The target is an aldo/keto reductase from Actinomycetes, or possibly one domain of it: MDQDLTTTRTAEPVLGAMYFGTRADDALSFDLLDAFVDQGGRWIDTANCYAFWEDPSGVGGQSERVLGRWFAARPGMRERVRLATKVRHQPLVPHEWPSSAEGLSAEAIERGFAASLDRLGLDSVDLLWAHAEDRSVPLDETVAAFGELVADGRAGRLGASNHAAWRVEQARAIAREQGVEPWTAVQLRYSYVVPRPGVTLPEGGHVHAERDHSTTRARRASTCGRTRPC

The starting binder is a nanobody, numbered sequentially along its chain as the target is: QVQLVESGGGSVQAGGSLRLSCAASGVTDSIFIMGWFRQAPGKQREFVAAIYVEGGKTYYADSVKGRFTITRDNAKNTMYLQMDSLKPEDTAVYYCNARALYDDLYTKSYWGQGTQVTVSS

In silico complex, binder last:
């Protein structure tokens, strides 16, 4: 039986950290993170907006702050994991989303990502997502701003979540014209598998039937995007 | 693996110039960006300059624009930082950095051991 090399290469489990710092306290979150890494997991996914809809403050950052505390409590851990975060969806006014969402202007990206690095206590992330489209901003402005983050080492790779495929291809073409790193990762709007306490994420199962960013379409989170970002 | 070796550091009076070099060796085929960072005592490491291997596009921190020039010699697999109009604030350990494509989701970063630059008033 031949394995699809694409599937094999992208079949790595990802720990979703959406509810760390809201539904899961530090003790539980640390247990899940430690167990994931102890079982050979490396990819951890969060976002700047996670999880404003679960917190009385009405603004995000809780997940990134838990991860920041975990890195501080586990010297050397940053080098053992690969970290992804996202910008676009942070409410700028508490409890007002999507109306006050930060968007993807150059200023919003710079400010939002600087705040993410601060909450994480890190100088860089391995993968940065444009969490969803912002069609109110010229795409060349957005692409240039993300490109600077790669150039100066704050981000390793770039990706698009919840974008139409033609917008991603347009962004890649613009990046080539600008001489900056093109977006290479795609997250389809199909749902993540949300981790359960004490359970290792399925290695790229449907995140990896998502593992092939092009092939994970087995399930959809039908309420994502209507009431909260994914 | 990639090894990076810096050279060219030293002491200079304010207004002077230095040229840093960084030689890359080992498995260098996937390096797509090289750059310089610096760290002054008691401060966080900060970005100085970067150059793309393909196309040669350059980026600079605002604090060094117009004074520093990053270049790369592909034949020698060596990157340079020409530092002109040096100020005491430029005093730091300068680190060479190379970023290599690992796969579509991950970039591996390599660092040199650093070279000291000291700018006296």

All structures and binding effects described here are predicted by computation, not measured in a laboratory.

What is your best estimate for A50G: does it strengthen, weaken or preserve binding? The binder's A50, in CDR2, only grazes the target's A151.

It weakens binding, by this estimate. G50 has no lasting contact with the target. The lost methyl group may fill a small space, or glycine's flexibility may loosen this part of the binder.

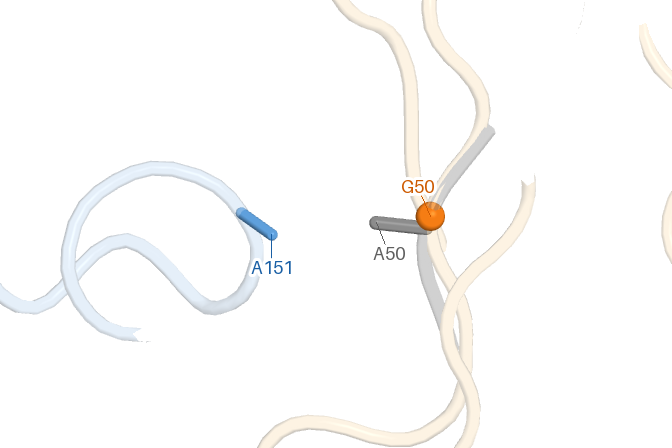
A50G beside the target's A151, with the old side chain in gray, the new one in orange and target residues in blue. In every panel, a dashed line is a polar contact in that particular model; some don't hold up in repeat predictions, and the text doesn't count them.

Does the L101G variant retain less predicted affinity than the working design, which is still the starting sequence? The binder's L101, in CDR3, rests against the target's R157.

No, it is predicted to retain about the same. G101 hardly reaches R157. The binder's I33 shifts from the target's V150 to A151, and its Y106 leaves the target's W43. The leucine seems dispensable, but with no gain it stays.

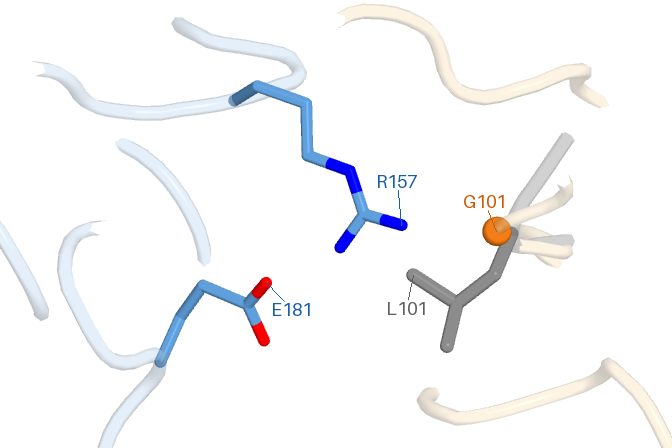
L101G with the target's R157 and E181.

In which direction does A50L push binding? Here leucine replaces the binder's alanine that brushes the target's A151.

Sharply downward, in the prediction. No reliable bound arrangement emerges, so there are no new contacts to read. Together with the glycine result, this suggests a space that suits a methyl group but cannot take a branched side chain.

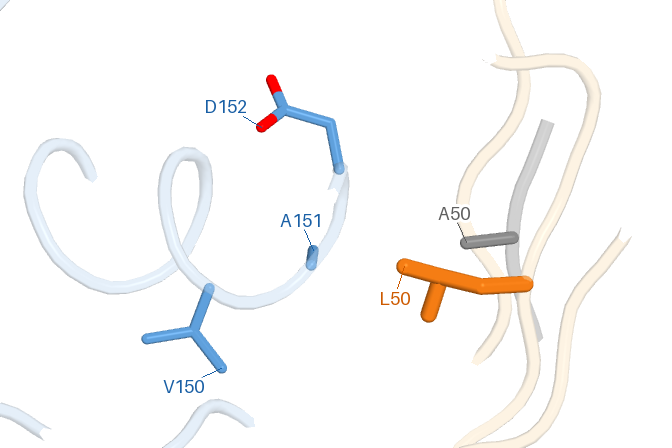
A50L with the target's V150, A151 and D152.

Is F32N/D104E an improvement or a regression in binding? The binder's F32, in CDR1, lies against the target's V150, while its D104, in CDR3, makes a backbone hydrogen bond with the target's T184.

A predicted improvement, and this variant becomes the working design. N32 trades the hydrophobic contact for a hydrogen bond to the target's E181, and E104 keeps the bond to T184. An amide is a natural partner for a carboxylate, which could explain the gain, but the replacements arrive together and neither can be credited alone.

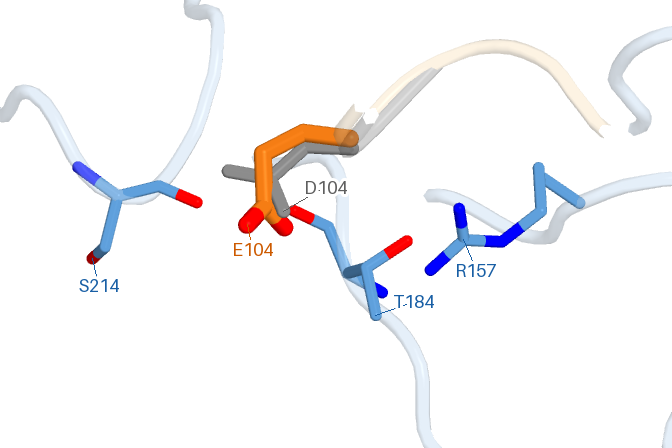
D104E with the target's R157, T184 and S214.

Would you expect E104P to strengthen, weaken or preserve binding? The binder's new E104 meets the target's T184 through a backbone hydrogen bond.

The calculation says it weakens binding. P104 keeps that bond and nestles against T184. Elsewhere, the binder's Y52 reaches the target's A151, and its Y106 gains hydrogen bonds to E12 and W43 while leaving D126. The binder also loses the bond from N32 to E181 and the contact from L105 to W43. Proline restricts the backbone and may shift the loop at a net cost, so E104 stays.

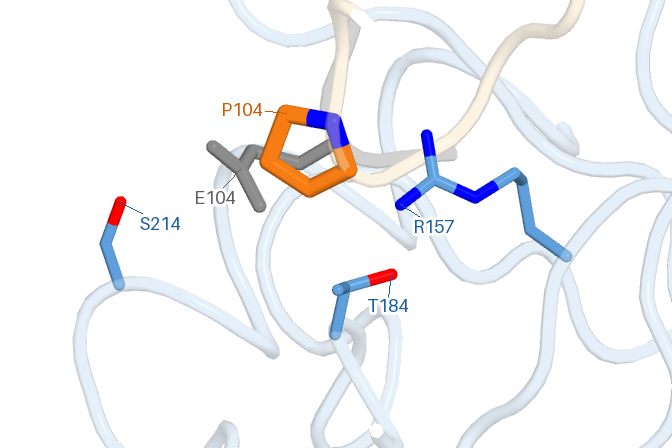
E104P with the target's R157, T184 and S214.

Does Y52F/R99Y hold less affinity than the working design? The binder's Y52, in CDR2, sits against the target's V180 and hydrogen-bonds to the backbone of E181. Its R99, in CDR3, bonds to the backbone of the target's V150 and A151.

Yes, far less is predicted, and the model cannot place the binder with confidence. Phenylalanine lacks tyrosine's hydroxyl, and tyrosine cannot reproduce arginine's spread of hydrogen-bond donors. Either change could be responsible.

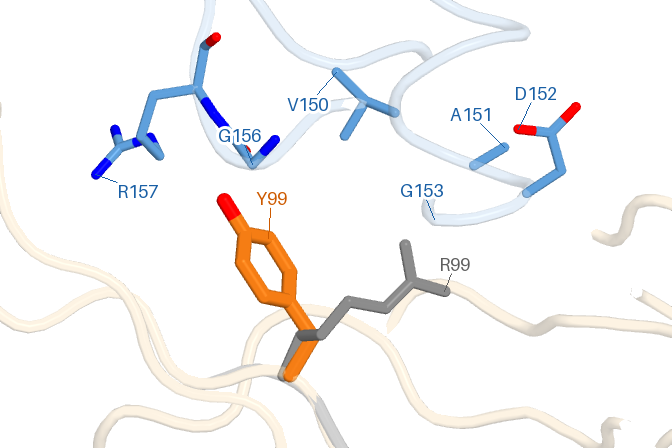
R99Y, overlaid on the working design's pose, with the target's V150, A151, D152, G153, G156 and R157.

Which way does Y59E/Y102E move binding? The binder's Y59, in CDR2, lies on the target's E148 and A151, and its Y102, in CDR3, just skims the target's R82.

Nowhere much: predicted binding stays put, and the variant is not kept. E59 still touches A151 but brings a negative charge close to E148. E102 forms a salt bridge with R82, as does the binder's D103. The backbone bond to the target's R157 passes from D103 to E104, which releases T184. The binder's F47 also gains A151, while its T107 loses its packing against G156. Attraction at one spot may offset repulsion at another, though the effects cannot be separated.

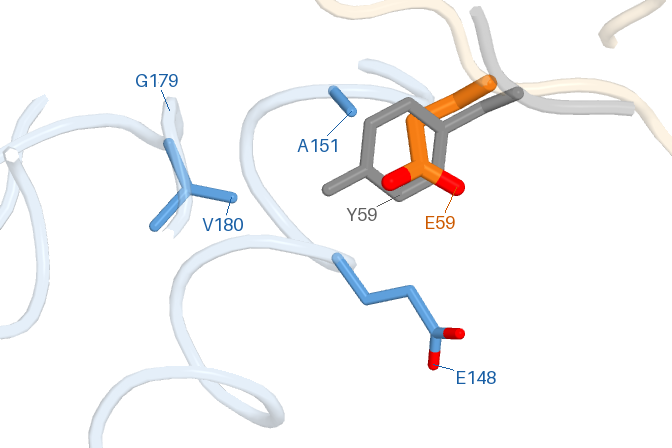
Y59E with the target's E148, A151, G179 and V180.

Is D103E a step forward or back for binding? The binder's D103 makes a backbone hydrogen bond with the target's R157.

A step back, as modelled. E103 finds no stable partner, and the binder's Y102 takes over the bond to R157. The binder's L105 now touches the target's T184, but E104 loses its bond there and Y106 slips off D126. The charge is unchanged, so the extra methylene probably disturbs how CDR3 lies on the target.

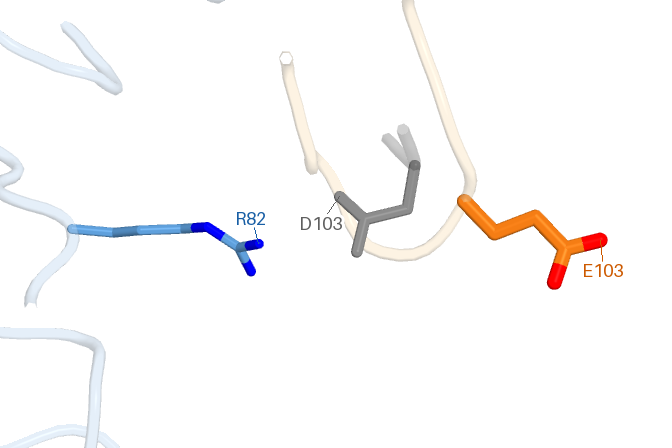
D103E with the target's R82.

By your estimate, does N32G strengthen, weaken or preserve binding? The binder's N32 hydrogen-bonds to the target's E181.

It weakens it, by the model's estimate. G32 makes no persistent contact, and the binder's Y106 again exchanges the target's D126 for hydrogen bonds to E12 and W43. This supports a useful role for the asparagine's bond, although glycine may also make CDR1 floppier.

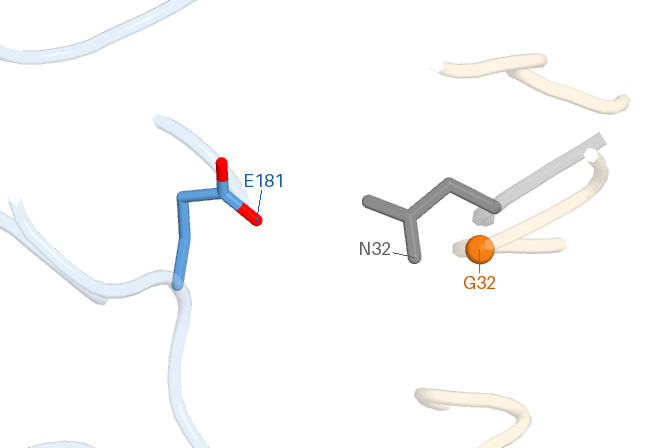
N32G with the target's E181.

Does Y52S retain less affinity than the working design? The binder's Y52 covers the target's V180 and bonds to the backbone of E181.

Yes, it is predicted to retain much less, with no dependable bound structure. Serine has a hydroxyl too, but holds it close to the backbone. It probably can neither fill the ring's space nor match tyrosine's reach.

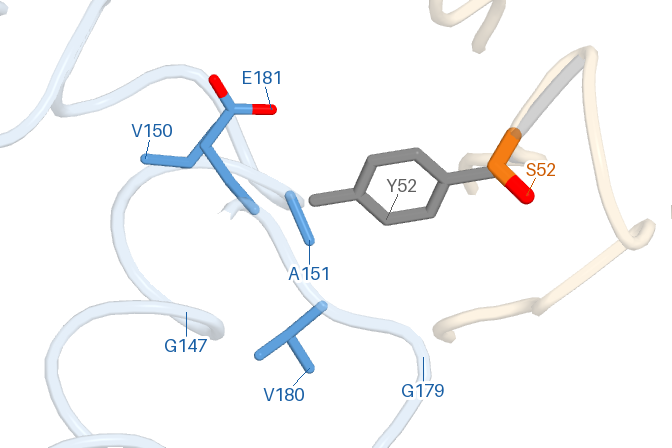
Y52S, overlaid on the working design's pose, with the target's G147, V150, A151 and G179 to E181.

In which direction does Y59L/R99K push binding? The binder's Y59 leans on the target's E148 and A151, and its R99 bonds to the backbone of V150 and A151.

Steeply downward, by the computation, and no convincing complex forms. Lysine keeps the charge but lacks arginine's flat, multi-donor tip. Both variants that replace R99 fare very poorly, while Y59 could be replaced in Y59E/Y102E, so suspicion falls on the arginine's loss. R99 is never changed alone, however, so this remains an inference.

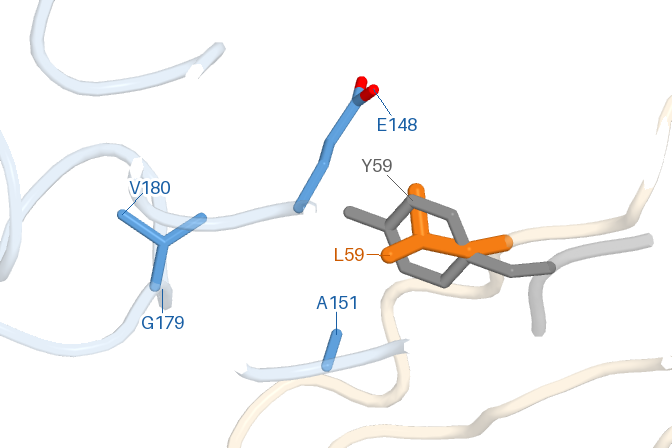
Y59L with the target's E148, A151, G179 and V180.

For binding, is G55S an improvement or a regression? The binder's G55, in CDR2, has no regular contact with the target.

An improvement, in the prediction, and it joins F32N/D104E in the working design. S55 settles against the target's G179 and hydrogen-bonds to its backbone. The binder's Y52 also gains contact with A151 and a bond to the backbone of G147. A glycine on the target leaves its backbone accessible to a small polar side chain, and that added hold may seat CDR2 better.

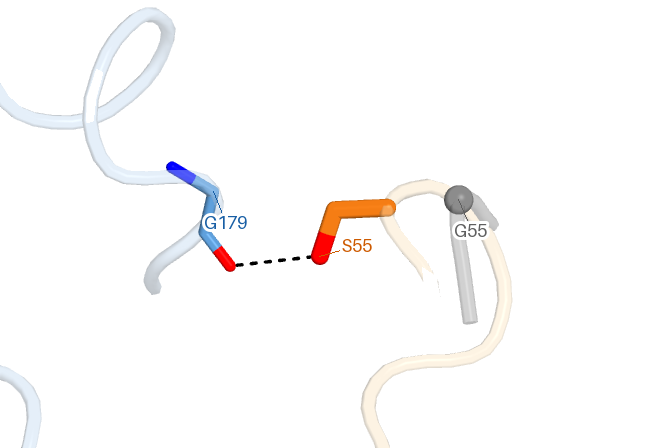
G55S with the target's G179.

What would you estimate for I33V: stronger, weaker or unchanged binding? The binder's I33, in CDR1, presses on the target's V150.

Stronger, by this estimate, so the working design takes it on. V33 sits against the target's A151, and the binder's Y52 now reaches V150, though its K57 loses a bond to the backbone of Q178. Trimming one carbon may let the neighboring tyrosine fit more closely against the target's helix.

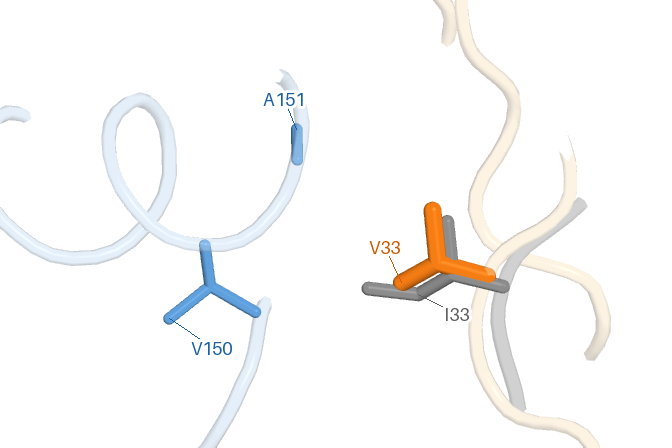
I33V with the target's V150 and A151.

Does Y52G keep less affinity than the working design? By now the binder's Y52 touches the target's V150, A151, V180 and E181, and bonds to the backbone of G147 and E181.

Yes, its predicted affinity is far lower. The binder adopts a different pose, with G52 only glancing off the target's P56. As with serine, removing the ring seems to take away an anchor that holds the nanobody at this site.

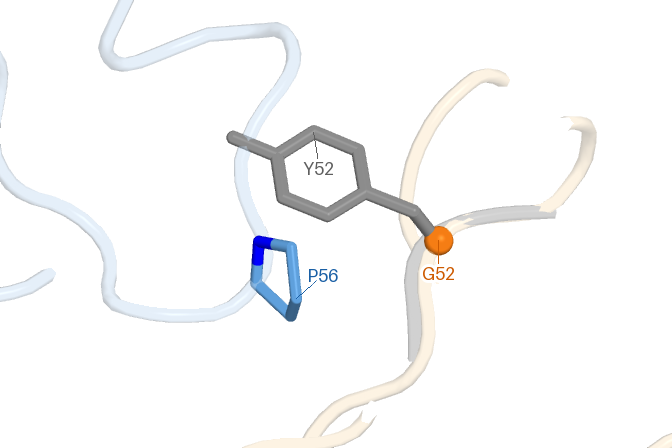
Y52G, with the old binder overlaid on the variant, beside the target's P56.

Where does L101I/L105Y push binding? In the binder's CDR3, L101 rests on the target's R157, and L105 on W43 and L188.

Nowhere to speak of, according to the model, so both leucines stay. I101 still meets R157, and Y105 keeps W43 while touching A185 instead of L188. The binder's T107 loses its packing on the target's G156. These positions appear to accept other bulky side chains without profiting from them.

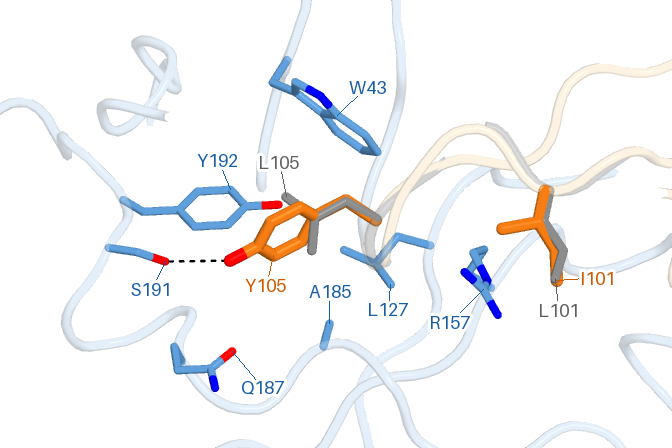
L101I/L105Y with nearby target residues, including W43, L127, R157 and A185.

Does A50W mark an improvement or a regression in binding? In the working design, the binder's A50 now sits snugly against the target's A151.

A large predicted regression, with no trustworthy placement on the target. Tryptophan is bigger still than leucine and most likely overcrowds the same narrow space.

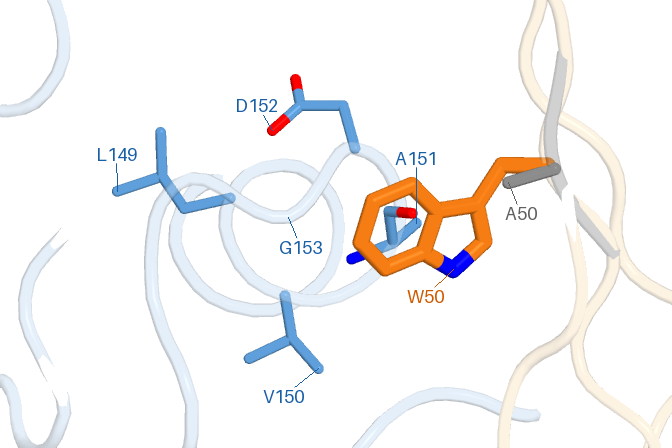
A50W, overlaid on the working design's pose, with the target's L149 to G153.

The best design overall carries F32N/I33V/G55S/D104E. It is predicted to bind far better than the start, with a confidently modelled interface.

Its sequence is: QVQLVESGGGSVQAGGSLRLSCAASGVTDSINVMGWFRQAPGKQREFVAAIYVESGKTYYADSVKGRFTITRDNAKNTMYLQMDSLKPEDTAVYYCNARALYDELYTKSYWGQGTQVTVSS

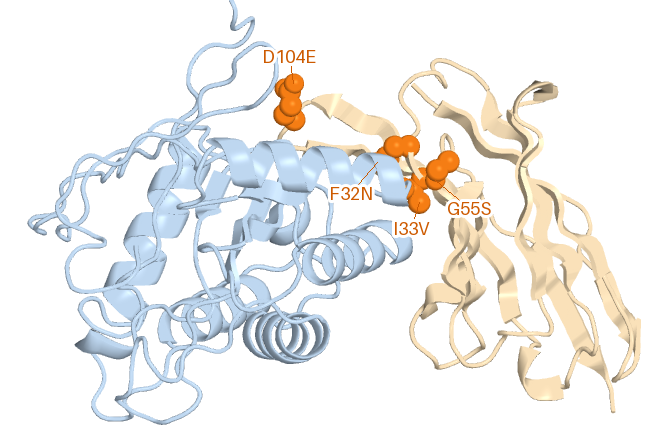
The final complex, with the target in pale blue, the binder in pale orange and side chains that differ from the start as orange spheres.

The predictions favor a close fit around the target's V150 and A151, with hydrogen bonds to nearby backbone. On the binder, that means tyrosine at 52 to span this helix and the V180/E181 loop, alanine at 50, and valine over isoleucine at 33. Arginine at 99 is worth keeping, though the evidence comes from paired replacements. Small polar side chains suit the edges: asparagine at 32 for the target's E181 and serine at 55 for its G179.

Along CDR3, the predictions favor aspartate at 103 and glutamate at 104, which make backbone bonds with the target's R157 and T184, though glutamate's advantage over aspartate at 104 is untested alone. Bulky residues at 105 and 106 cover the target's W43, while position 101 is forgiving. The changes to avoid are bulk at 50, a small residue at 52, glycine at 32 or 50, a longer acid at 103 and proline at 104.